Student: How does a binder grip a surface where acidic side chains sit beside a hydrophobic patch and exposed backbone? That is the problem posed by this site on a Hint domain-containing protein from Devosia.

Target sequence: MKLTWFGSDTFRIHAAGSMIVVEGKDRLAGVDHSELVSGADHVFAFDAAPTVPAGWKPRAPLKMLEAGEGLRAPDVVQIGNGALAVDADGEAPLILLKREVELSGRWVGQSVVAMVGTNLARRGESLLLRHAPRLLALAGSDAEVEAAFGVLPPLLDGTGLVALERALAVEV

Starting minibinder: SDDDLERLARKMQQKFEEFKEEAKDIDDRDELYKLFFKFWRELRKDVRKFVKKDPDKADYLNRFLHDIQQELIALVFRR

Tutor: Each kind of surface needs its own partner: positive charge, nonpolar packing or hydrogen bonds. All structures and binding effects here come from a prediction model, not from laboratory measurements.

Student: The starting design is our baseline. Its L65, on helix 3, grazes target E165 and L168. What does L65V do?

Tutor: Predicted binding is unchanged. Valine only brushes L168, suggesting that little depends on this marginal contact. We keep leucine.

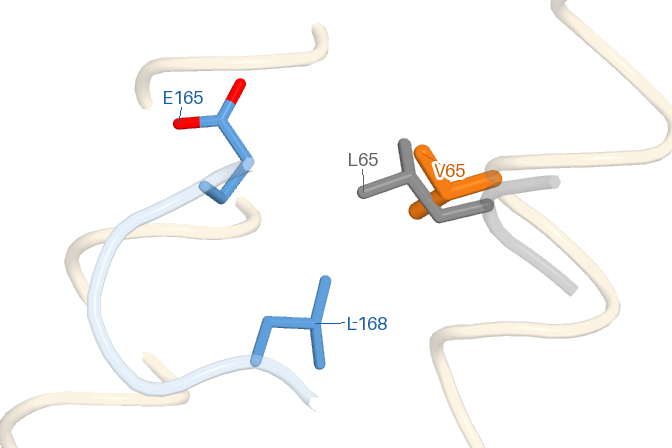
L65V near target E165 and L168, with the old side chain gray, the new one orange and target residues blue. Throughout, dashed lines are the polar contacts of just the one model drawn; the text follows the consensus of the predictions, so the two can differ.

Student: On binder helix 2, R44 forms salt bridges with target D142 and E165 and packs against the latter. How about R44L?

Tutor: It ranks far worse, and the model cannot place the binder reliably. Leucine is shorter and uncharged, so it probably leaves those carboxylates without an important partner.

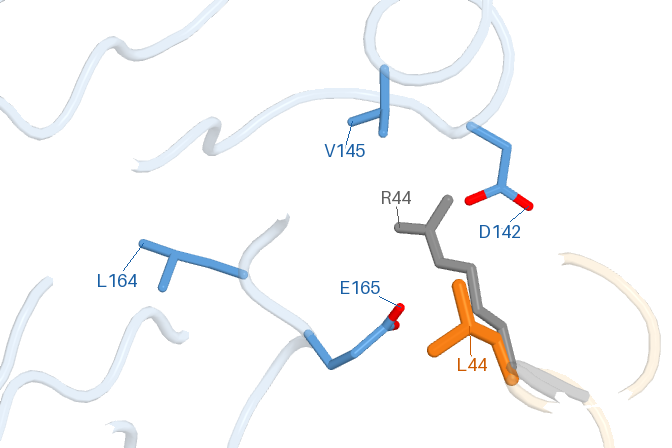
R44L laid onto the earlier pose, beside target D142, V145, L164 and E165.

Student: Q70, on binder helix 3, hydrogen-bonds to the backbone of target L161. And Q70M?

Tutor: The two rank about equally, so the baseline stays. Methionine rests against target G160 instead, while binder I73 loses touch with target F149. The hydrogen bond seems dispensable.

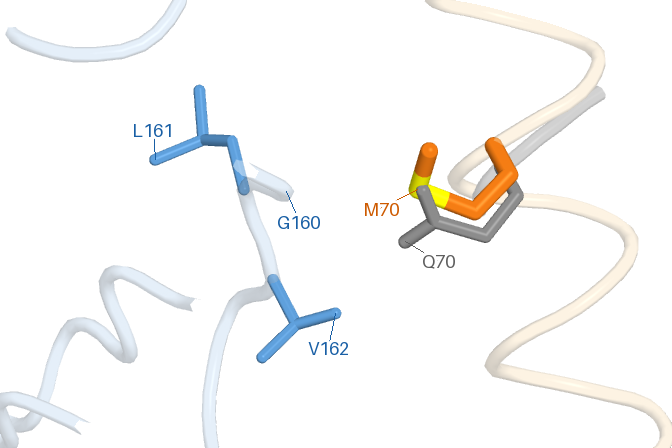
Q70M beside target G160, L161 and V162.

Student: F37, on binder helix 2, lies against target E146 and F149. What happens with F37Y?

Tutor: It underperforms badly in silico, with no dependable pose. Tyrosine adds only a hydroxyl, so perhaps this spot cannot accommodate extra length or polarity.

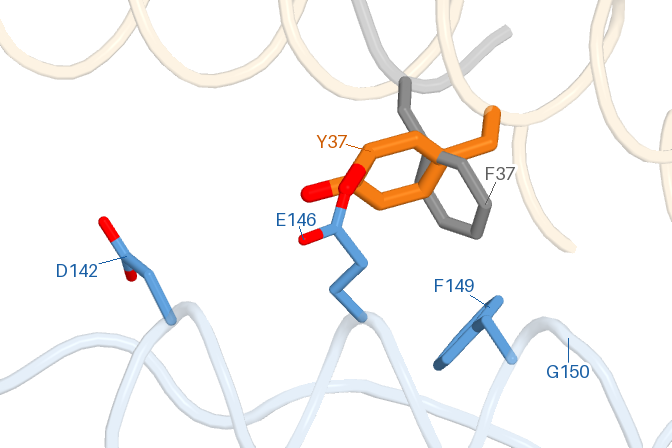
F37Y with target D142, E146, F149 and G150.

Student: One turn along, binder R41 packs against target E146 and forms a salt bridge with it. What about R41K?

Tutor: Predicted binding is reduced, and the binder's placement becomes uncertain. Lysine keeps the charge, but arginine reaches farther and its flat guanidinium group offers more hydrogen bonds, which may matter here.

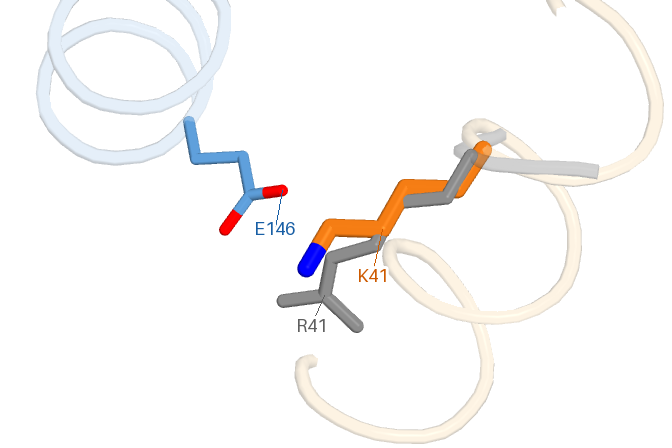
R41K next to target E146.

Student: Q69, on binder helix 3, touches target V162 and hydrogen-bonds to the backbone of A163. How does Q69F fare?

Tutor: It comes out behind in the prediction. The ring packs against target F149, L161 and V162, but the hydrogen bond goes, as does binder I73's contact with F149. Added hydrophobic contact apparently fails to repay those losses.

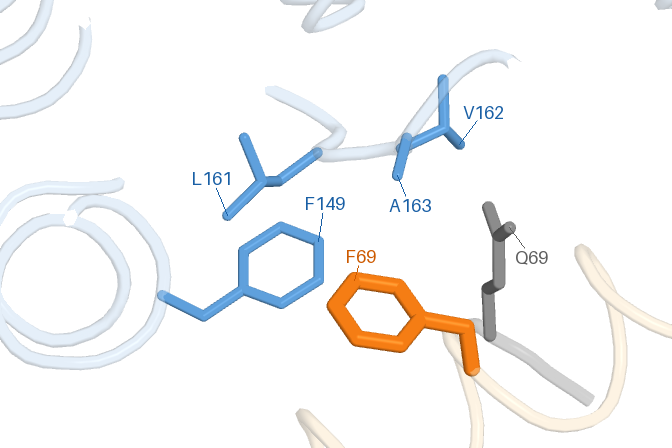
Q69F among target F149, L161, V162 and A163.

Student: Back to binder R44 and its bridges to target D142 and E165. Suppose the edit is R44K?

Tutor: Predicted affinity is lower, though the drop is smaller than with leucine, and no reliable pose emerges. Charge probably helps, but arginine's reach and shape seem necessary to serve both carboxylates.

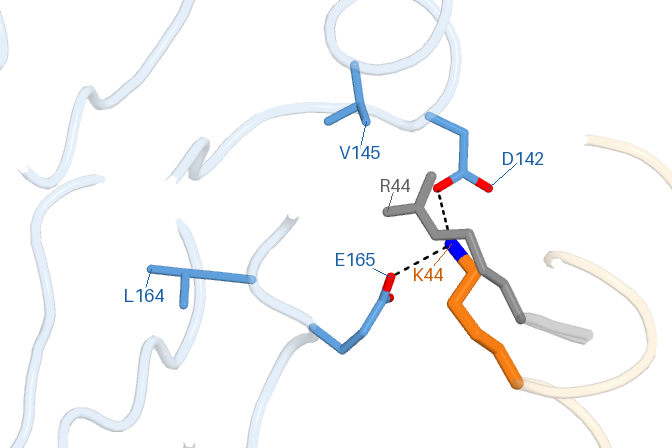
R44K with target D142, V145, L164 and E165.

Student: And Q69H, replacing the binder glutamine that meets target V162 and the A163 backbone?

Tutor: That ranks much worse, leaving the pose unresolved. Histidine can hydrogen-bond, but its shorter, stiffer side chain may miss the backbone. Both rings tried here trail the flexible amide.

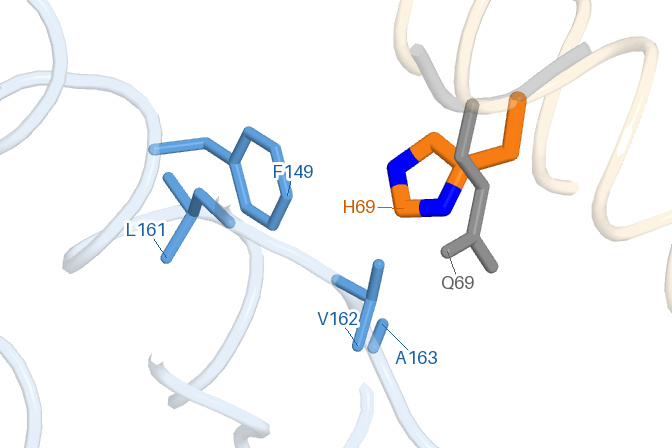
Q69H among target F149, L161, V162 and A163.

Student: Binder F37 still sits against target E146 and F149. What does F37L give?

Tutor: It outperforms the baseline in silico and replaces it. Leucine keeps the E146 contact and gives up F149. Binder R44 now also bridges to E146 and packs against D142, and binder Y33 hydrogen-bonds to the E146 backbone, although binder N62 stops packing against target A169 and V170. A smaller side chain may let helix 2 settle against the acids, which would fit the tyrosine result too.

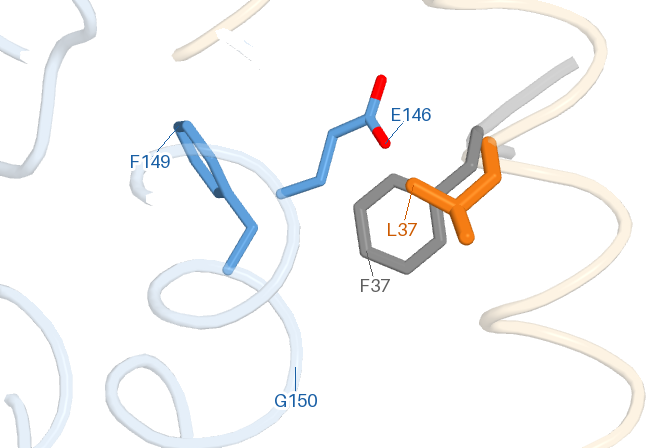
F37L beside target E146, F149 and G150.

Student: In this baseline, binder L65 only skims target E165. What about L65K?

Tutor: Predicted affinity holds about level, so leucine stays. Lysine does form a salt bridge with E165, but an exposed ion pair may gain little over contact with water. As with valine, the position seems tolerant.

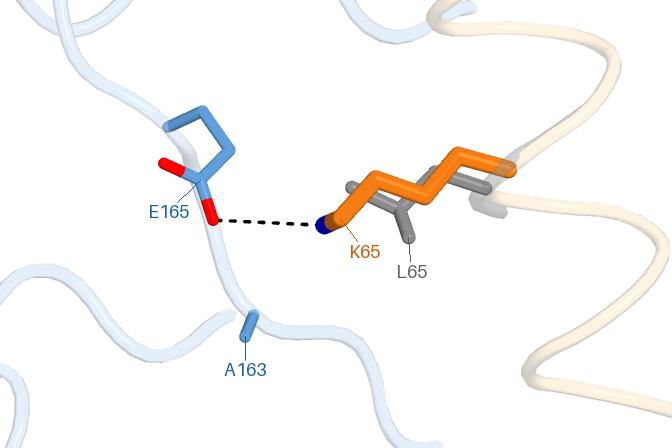
L65K near target A163 and E165.

Student: F36, on binder helix 2, packs against target F149. How does F36L turn out?

Tutor: Predicted binding is greatly improved, and F36L joins F37L in the baseline. Leucine itself makes no lasting contact with the target, but binder W40 now packs against target V145, E146 and F149. The backbone hydrogen bonds made by binder Y33 and Q70 disappear. Removing the phenyl ring plausibly makes room for the broader tryptophan, so an edit can work through a neighbor.

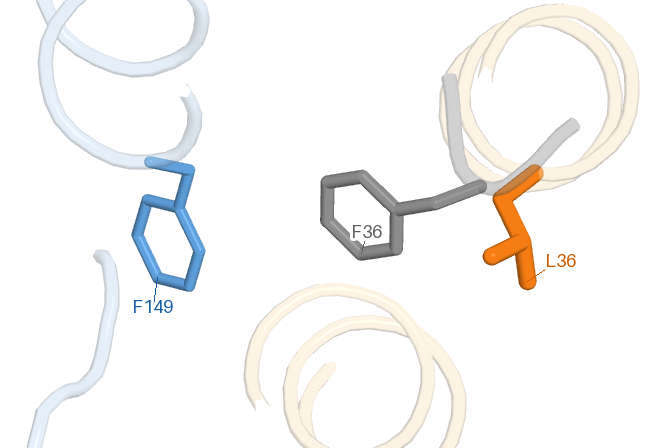
F36L near target F149.

Student: R63, on binder helix 3, has no persistent contact with the target. What of R63N?

Tutor: It falls far behind in the prediction. Asparagine makes no persistent contact either, so the contacts do not explain this. Weaker helix formation or lost long-range attraction to the acidic surface are only guesses.

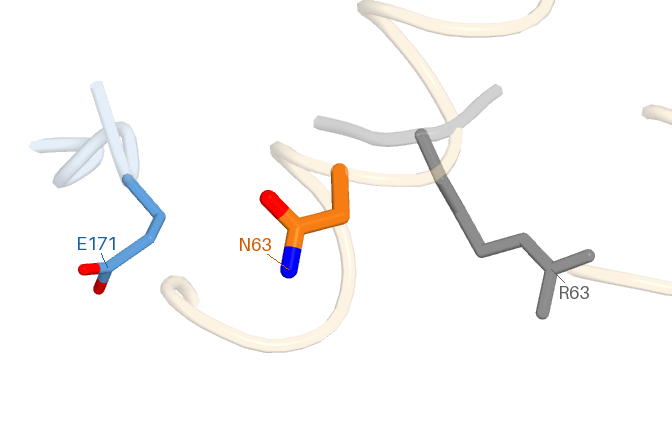
R63N with target E171.

Student: Farther along that helix, binder F77 rests on target P153 and P154. And F77Y?

Tutor: Predicted binding is essentially the same, and we keep phenylalanine. Tyrosine covers the same prolines. Aromatic faces pack well against proline rings, and here the hydroxyl probably has room.

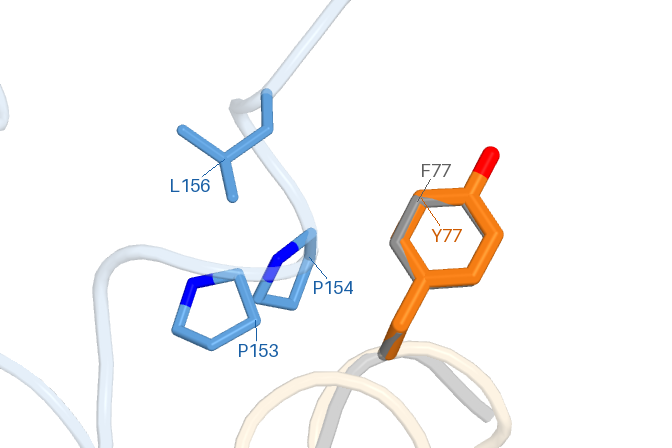
F77Y with target P153, P154 and L156.

Student: I73, also on binder helix 3, packs against target F149, P153 and L161. What follows from I73N?

Tutor: Predicted affinity is much lower. Asparagine touches target G160 and hydrogen-bonds to the L161 backbone, but the pose shifts. Binder Y33 moves onto the target prolines, L37 swaps E146 for F149, and R44 loses its bridge to E146. A polar amide seems a poor substitute for isoleucine in this hydrophobic patch.

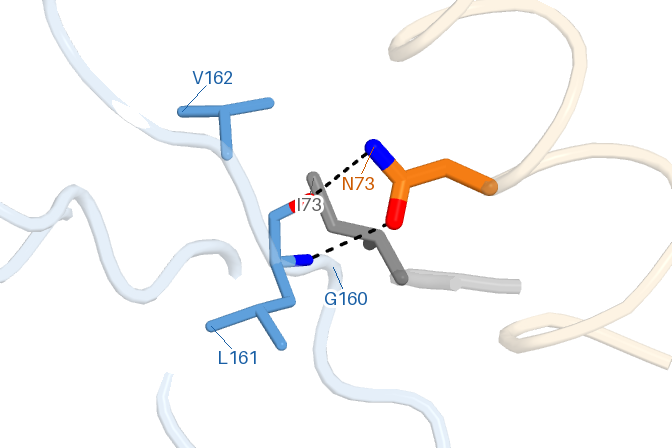
I73N beside target G160, L161 and V162, with the old binder laid onto the new pose.

Student: R48, on binder helix 2, forms salt bridges with target D142 and E165 and packs against E165. How does R48Q compare?

Tutor: It underperforms by a wide margin in silico. Glutamine merely grazes target E165 and R166, and the binder shifts, separating its W40 from target E146, its V51 from L168 and its D59 from the A169 backbone. Those salt bridges probably help position the whole binder.

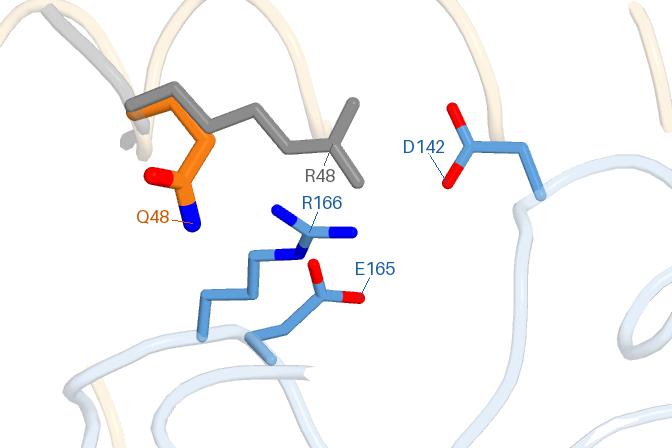
R48Q near target D142, E165 and R166.

Student: Which design is best overall?

Tutor: The one carrying F36L+F37L. It ranks far better than the start, and its interface is predicted with confidence.

Its sequence: SDDDLERLARKMQQKFEEFKEEAKDIDDRDELYKLLLKFWRELRKDVRKFVKKDPDKADYLNRFLHDIQQELIALVFRR

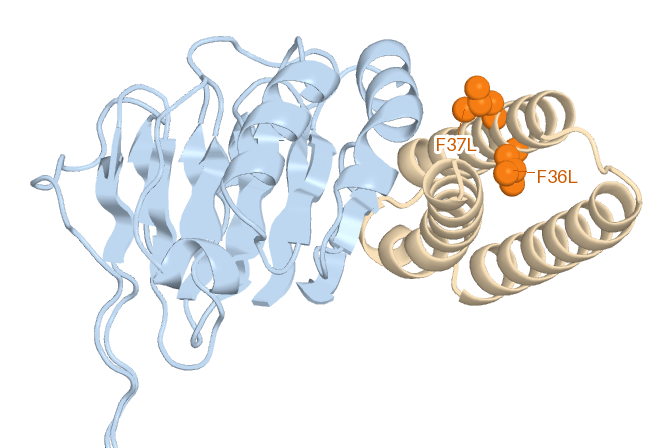
The final complex, with the target pale blue, the binder pale orange and the side chains that differ from the start as orange spheres.

Student: So what does this target want from a binder?

Tutor: The predictions favor arginines at binder positions 41, 44 and 48, facing target D142, E146 and E165. Lysine falls short at 41 and 44, and neutral replacements cost heavily at 44 and 48.

For the hydrophobic patch, they favor leucines at binder 36 and 37, which appear to let helix 2 settle and W40 reach target V145 and F149. Position 73 suits a nonpolar side chain against target F149, P153 and L161, and 77 takes either phenylalanine or tyrosine over the prolines. Glutamine at 69 pairs with the target's A163 backbone, and arginine is preferred at 63 for unclear reasons.

Binder positions 65 and 70 tolerate the edits tried. The predictions argue against bulky rings at 36, 37 and 69, a polar amide at 73, and assuming that a new contact means a better design.